Designing an antibody Fv against cytochrome c oxidase assembly factor 4 homolog

This site poses a problem of mixed chemistry. Its helices expose aromatic and methionine side chains among charged and polar ones, so a binder must cover nonpolar surface without stranding a charge or a hydrogen-bonding group. All structures and binding effects described here are computational predictions, and none has been measured.

Target, cytochrome c oxidase assembly factor 4 homolog: MSGPSPQGHNWNRKSEDEEDPFDQMILSTGCATFHYAVQECMAENQDWRKCQLQVQAFRDCMKEHQKQRTEELQKRQRLAQAKN

Starting Fv: VH: QVQLVQSGAEVKKPGSSVKVSCKASGYNTYWYMINWVRQAPGQGLEWMGRIDLGEPETDYNGKFKGRVTITADKSTSTAYMELSSLRSEDTAVYYCARSYIPYLVINYWGQGTLVTVSS VL: DIVMTQTPLSLPVTPGEPASISCRSSKSQDDNEDGPSGYWYLQKPGQSPQLLIYQDMFRFSGVPDRFSGSGSGTDFTLKISRVEAEDVGVYYCAQSNYGYPTFGGGTKVEIK

A model of the two together, with the target as the first chain:
């Protein structure tokens, strides 16, 4: 089922098959496995408080994703400044 | 397709209450929260509170102390925000918006509900 | 009670030119335990807000690569490398790592 997005997001037209842009964001981080593990645990237990190991693993993955990217950008900035 | 569909616009008198609904569909609500955020005409965004649809637990912005009540009906995946003792400065568009429980970033917004408070 | 202070309040731009929006948080966002720090939203005229940037620098799904974020600690910046007509609207920075979400006051980007 497709139709205009209530978000008004129109920079790139999305595939009619795209269901959830948050899932797409998670896929781009490399943390999708941890996201699915949270979903699986919550589906079985119906209470996120029983899924703290999975929640923490997801958070740890997102922290590492940000850390790696930040270190790479700082390295590029130092190299660009040294050139000047 | 993720949808957050809110109830229609309302016109209210000072001193009354308003209750806005937000029906979630297109995703599994067990691992998301519903947030309520308002925007007065020409103004910025103001967070009012949130609720976990699965195991109802609420957090409120203390600025609204005692005037806001957020509830949920798990069987219909619908959240409600009730604001009491309305004043003219409560005239605003009221949004529901979801955030992921493990991460809490607001990542999808409802269409908004205009509430006008006038005598 | 974390305050997010945005500048400028208004940013008229010429299409094709760059734009830059600054945001300052009253509390450092470099908390190792919470991870993500700053977020950016766009509210186009007559529409709901939509997420652009998460964790200071990463584009949300579908956001064009002309948008970029940077910053750490208390200072965050959103840049648009070449503004297009569809980019007009009000931009908000936000945080949600310390209690409840708080938003900057907004920056209105419009074509001059």

Numbering is sequential along each chain. Binder residues carry the prefix VH or VL, and unprefixed residues belong to the target. Each variant is built on, and compared with, the baseline, meaning the best design so far, initially the starting Fv.

1. If the binder undergoes VH D52R + VL F60Y, its complex is predicted to form less readily. In CDR-H2, the long arginine gives up the aspartate's hydrogen bond to W48. The Fv takes a different pose, in which VL Y60 of CDR-L2 keeps F22 but loses P21 and M25. The baseline is unchanged.

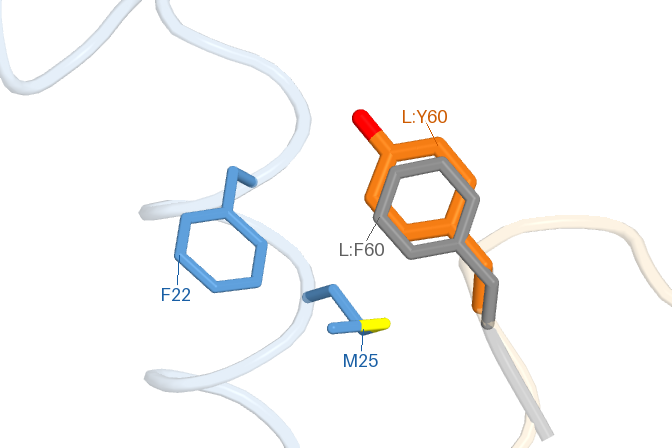
VL F60Y near F22 and M25, with the old binder laid onto the new pose; in close-ups the old side chain is gray, the new one orange and the target blue. The close-ups each come from a single predicted structure, whose polar contacts are dashed; a bond that most other predictions lack is treated as absent in the text.

2. VL D56I + VL F60Y makes predicted binding stronger. Here VL Y60 retains the packing against P21, F22 and M25, and its hydroxyl allows a hydrogen bond to the F22 backbone. VL I56, also in CDR-L2, surrenders a hydrogen bond to Q66. The tyrosine plausibly helps, which would implicate VH D52R in the previous loss, although neither is isolated. Both edits enter the baseline.

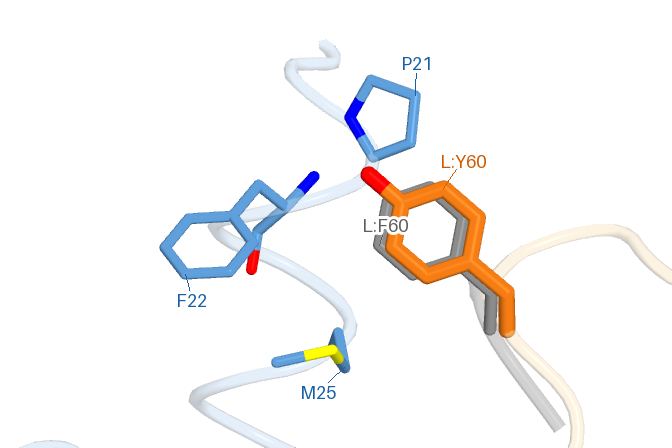
VL F60Y beside P21, F22 and M25.

3. With VH D52N + VH Y103R + VH N107D + VL S61A, the modelled binder appears to bind far less tightly. In CDR-H3, VH R103 loses M62 and VH D107 brings negative charge near D20. VH N52 no longer hydrogen-bonds to W48, nor VL A61 to the backbone of P21 and M25. Any of these could contribute, and all are discarded.

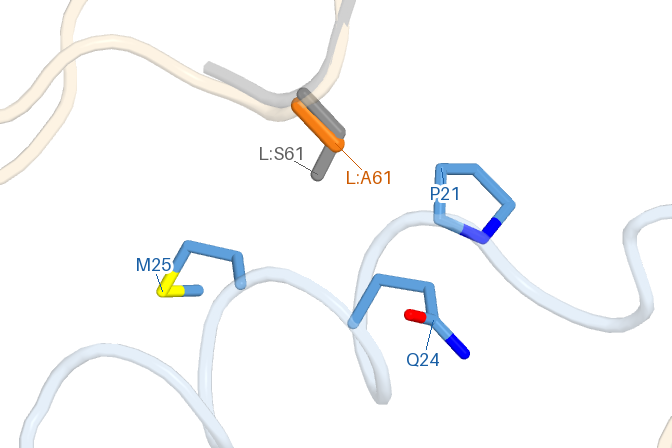
VL S61A beside P21, Q24 and M25.

4. Introducing VH Y30R + VH R98K + VL D30E + VL Y54D is expected to lower binding sharply. No reliable pose emerges, so only the old contacts offer clues. VH R98 pairs with D20 in the baseline, while framework residue VL Y54 covers M25 and T29 and hydrogen-bonds to H65. Aspartate is probably a poor substitute for that ring. The baseline stands.

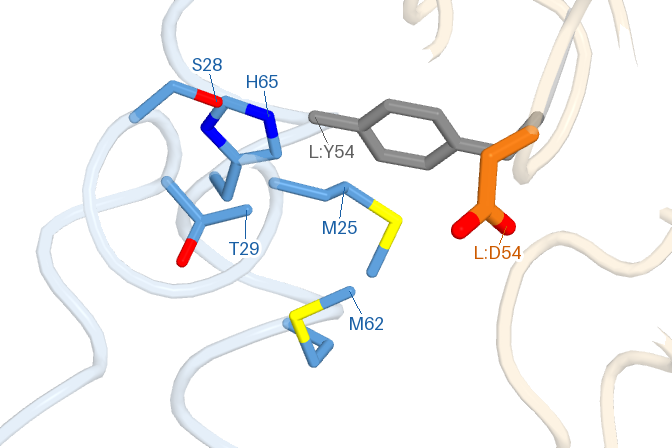
VL Y54D laid onto the earlier pose, near M25, T29 and H65.

5. As a result of VH Y32E + VH E55D + VL D30Y + VL Q55N, predicted affinity falls steeply, again without a dependable pose. The edits remove the CDR-H1 ring that rests on F22, replace VL D30, which hydrogen-bonds to Q66, and shorten VL Q55, which reaches the M62 backbone. Their effects cannot be separated, and none is kept.

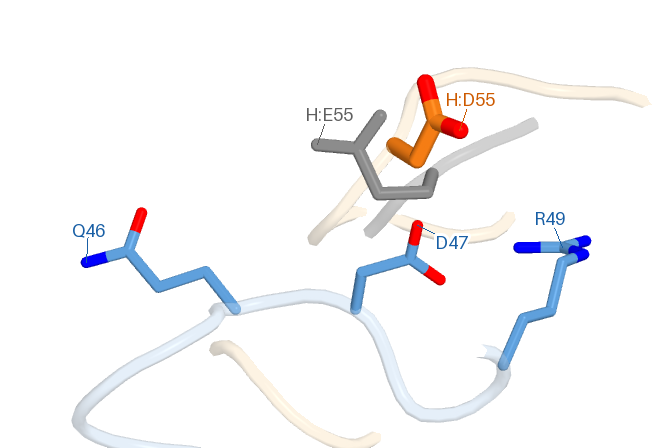
VH E55D near Q46, D47 and R49.

6. The computed interface of VH Y32L + VL G35E is likely far worse than the baseline's. Leucine fails to hold the tyrosine's contact with F22. In CDR-L1, VL E35 forms a salt bridge with R59, but VL D34 loses its own, so one ion pair merely replaces another. The pose shifts, VH Y103 leaves M62, and the variant is dropped.

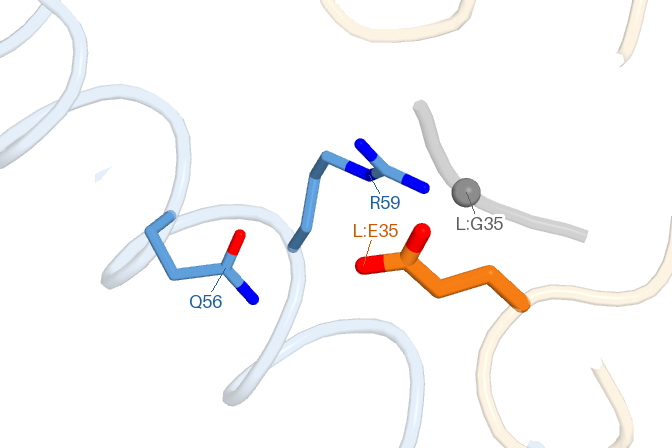
VL G35E near Q56 and R59, with the old binder laid onto the new pose.

7. If the binder undergoes VL G35W + VL Q55L, the complex is expected to form much less readily. Tryptophan gains packing on K63, but the leucine side chain cannot hydrogen-bond, and the glutamine's links to M62 and Q66 disappear. The Fv shifts, taking VH Y32 off F22. Added bulk seemingly fails to compensate, and the baseline remains.

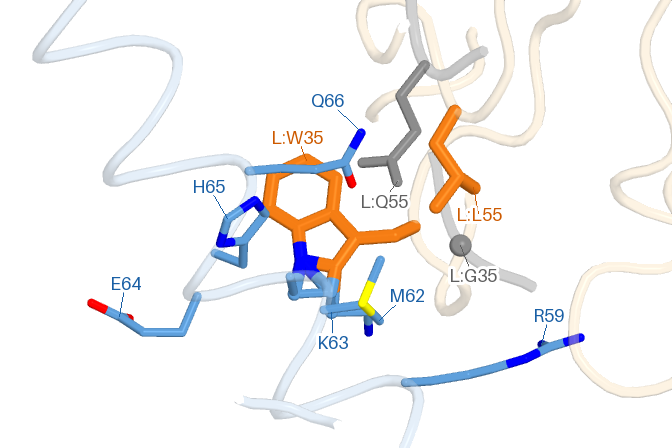
VL Q55L + VL G35W near M62, K63 and Q66.

8. VL D34S + VL P36F + VL Y54M + VL Y60F makes modelled binding weaker. Serine forfeits the R59 salt bridge, methionine loses T29 and H65, and VL F60 loses M25 and the F22 backbone bond. In the shifted pose, VL F36 packs against F58, R59 and M62, apparently without repaying those losses. Nothing is carried forward.

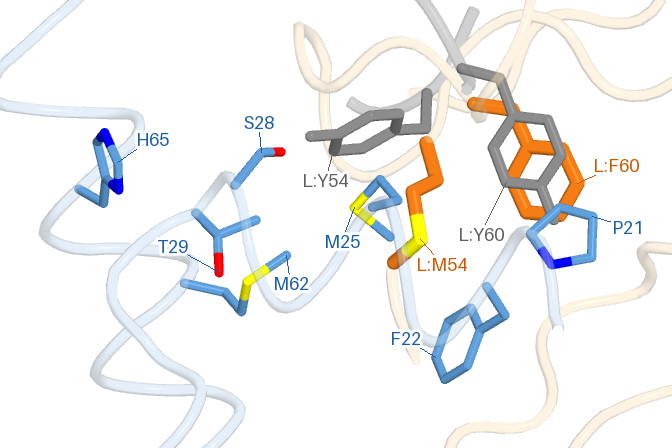
VL Y60F + VL Y54M near F22, M25, T29 and H65.

9. With VH E55N + VH E57D + VH P102A + VH Y103F, the binder is predicted to bind more tightly. VH F103 adds F22 and M25 to its contacts with F58 and M62, a nonpolar pocket that plausibly suits a ring without a hydroxyl. VH A102 keeps the backbone bond to R59, while neighbouring VH I101 moves from W48 onto V38 and M42. VH D57 preserves the R49 salt bridge, and VH N55 removes a negative charge near D47. Credit belongs to the set, which becomes the baseline.

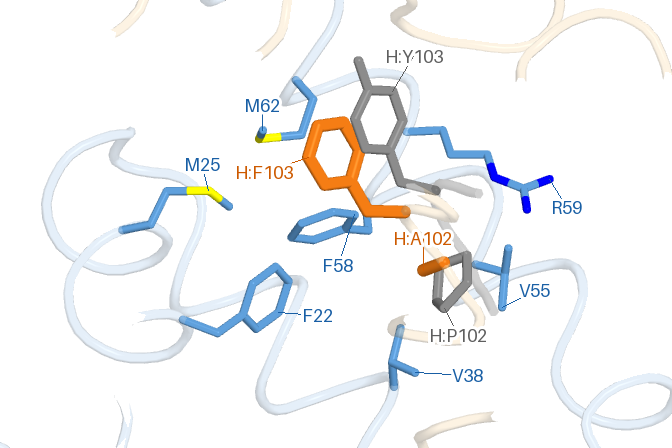
VH P102A + VH Y103F among F22, M25, V55, F58 and M62.

10. Introducing VH W31H + VH Y32D + VH F103I + VL Y60P greatly lowers computed binding. Each edit shrinks or removes an aromatic side chain. VH H31 loses M42, VH I103 loses M25 and M62, and neither VH D32 nor VL P60 keeps a steady hold on the target. Reduced nonpolar coverage is the likely cause, and the baseline is retained.

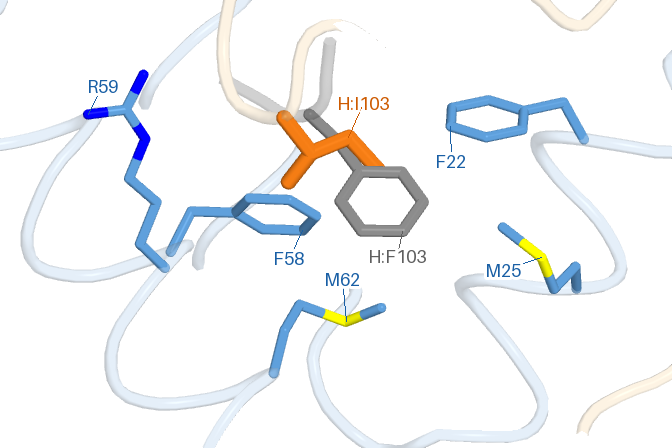
VH F103I among F22, M25, F58 and M62.

11. As a result of VL F58N + VL Y98D, predicted affinity roughly holds. In CDR-L2, asparagine trades packing on H65, Q66 and R69 for hydrogen bonds to Q66 and R69, suggesting that this polar stretch accepts either. The CDR-L3 position has no stable contact before or after. Neither edit is adopted.

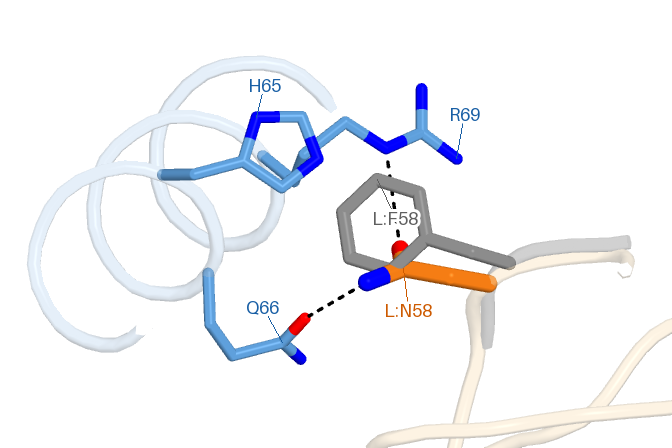
VL F58N beside H65, Q66 and R69.

12. For VH M33W + VH R98Y + VH Y100T + VH I101W, the modelled interface is likely much worse, with no trustworthy pose. The edits remove the D20 salt bridge and the VH Y100 ring, which packs on F22, H35, V38 and F58 and hydrogen-bonds to H35. The new tryptophans may also crowd the site. The variant is set aside.

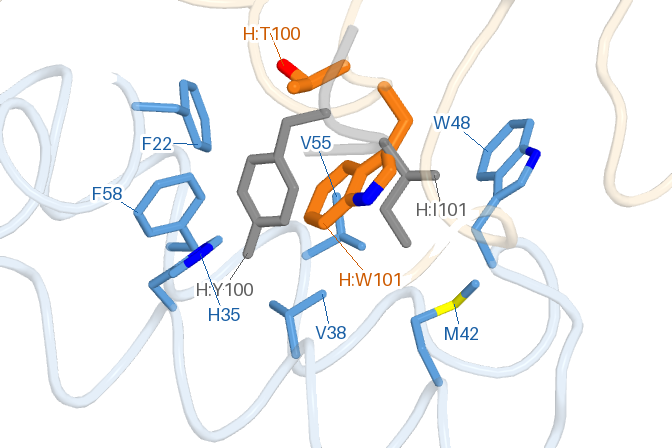
VH I101W + VH Y100T near F22, H35, V38, M42 and F58.

13. If the binder undergoes VH Y32D + VH R98N, the complex is predicted to form far less readily. Both positions lose their partners, F22 and D20 respectively, and VH F103 also slips off F22. Removing a cation and adding an anion probably suits this acidic region poorly. The baseline stays.

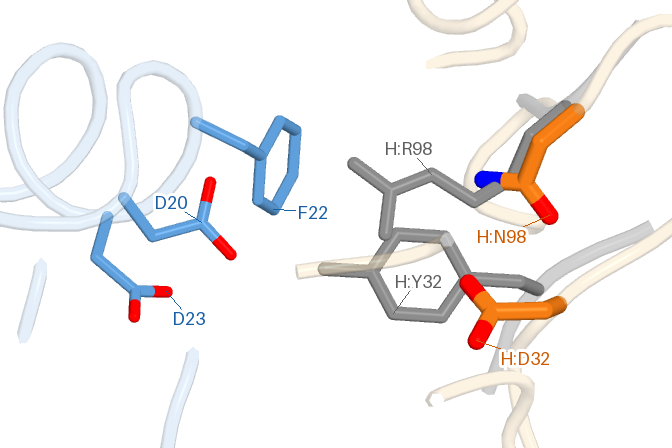
VH Y32D + VH R98N near D20, F22 and D23.

14. VH W31F + VH R98L + VL E33K + VL D34G makes computed binding much weaker. Phenylalanine preserves packing on Q39 and M42, and the VL 33 backbone bond moves from K63 to Q56. Leucine cannot pair with D20, and VH Y32 loses F22 despite being unedited. The missing arginine is the leading suspect, though untested alone. The edits are rejected.

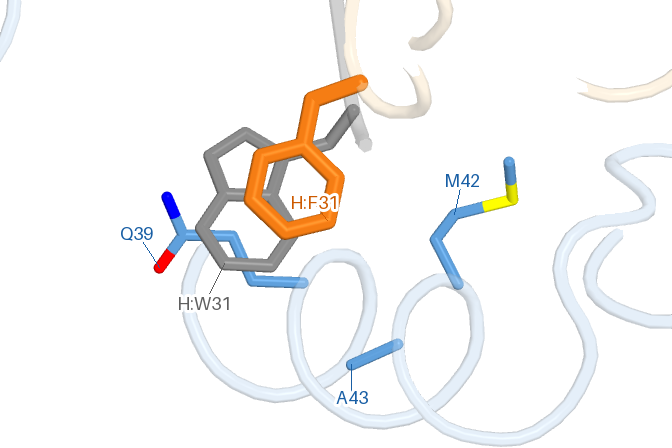
VH W31F beside Q39, M42 and A43.

15. With VH Y30I + VH L104P + VL P36Y + VL F58S, the modelled binder appears to bind about as tightly. VH I30 exchanges A43 and Q46 for M42, VL Y36 exchanges M62 for R59, and VH 104 still only brushes R59. Serine gives up most of the VL F58 packing, again suggesting that this ring is dispensable. The baseline is kept.

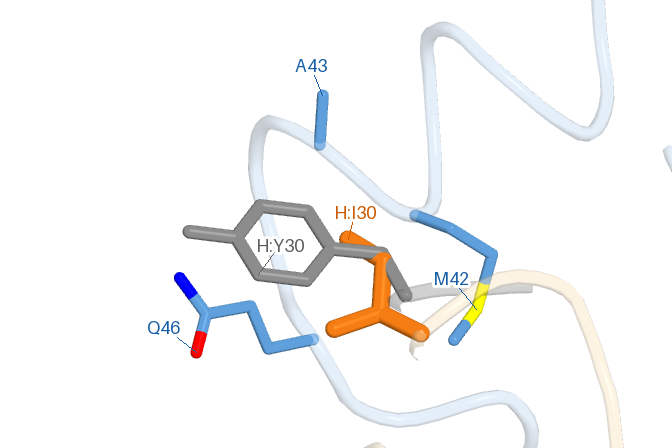
VH Y30I near M42, A43 and Q46.

16. Introducing VL D34R + VL Y54T is expected to lower binding. The arginine packs against R59 but sets like charges together, and the short threonine hardly reaches M25, which the tyrosine covers. Repulsion and lost packing are both plausible causes, and neither edit is retained.

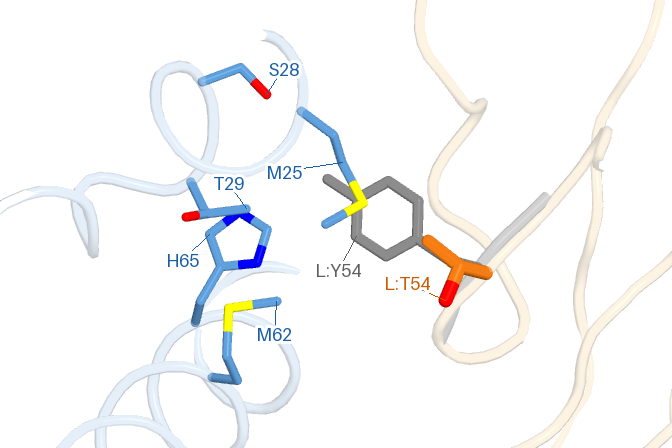
VL Y54T near M25, T29 and H65.

The best design overall is variant 9, which carries VL D56I + VL F60Y + VH E55N + VH E57D + VH P102A + VH Y103F. Its interface is confidently modelled and predicted to be far better than the starting one.

Final Fv: VH: QVQLVQSGAEVKKPGSSVKVSCKASGYNTYWYMINWVRQAPGQGLEWMGRIDLGNPDTDYNGKFKGRVTITADKSTSTAYMELSSLRSEDTAVYYCARSYIAFLVINYWGQGTLVTVSS VL: DIVMTQTPLSLPVTPGEPASISCRSSKSQDDNEDGPSGYWYLQKPGQSPQLLIYQIMFRYSGVPDRFSGSGSGTDFTLKISRVEAEDVGVYYCAQSNYGYPTFGGGTKVEIK

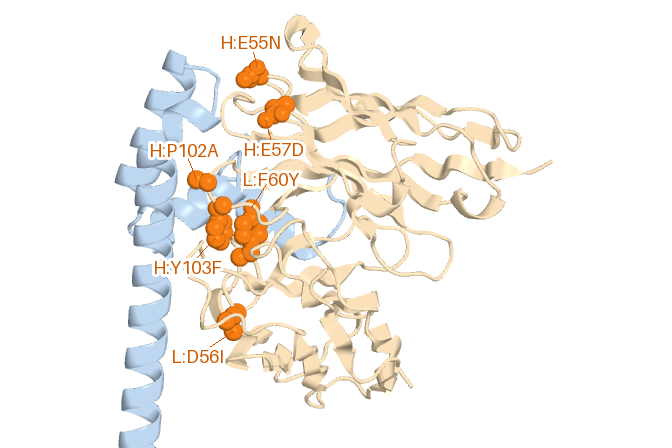
The final complex, with the target pale blue, the binder pale orange and side chains that differ from the start as orange spheres.

The predictions favor aromatic cover for the target's nonpolar surface: phenylalanine at VH 103 against F22, M25, F58 and M62, tyrosine at VH 32 and VH 100 around F22 and H35, and tyrosine at VL 54 and VL 60 against M25. Around these, they favor arginine at VH 98 for D20, an acid at VH 57 for R49, and side chains that hydrogen-bond to the target backbone, namely VL Q55, VL Y60 and VL S61. The VL framework also packs on W11, although no edit probes this contact. VH 30 and VL 58 appear tolerant of change. Since edits always come in groups, these assignments are inferences, but the predictions argue against shrinking or charging the central rings, breaking the D20 pair, and placing like charges beside D20 or R59.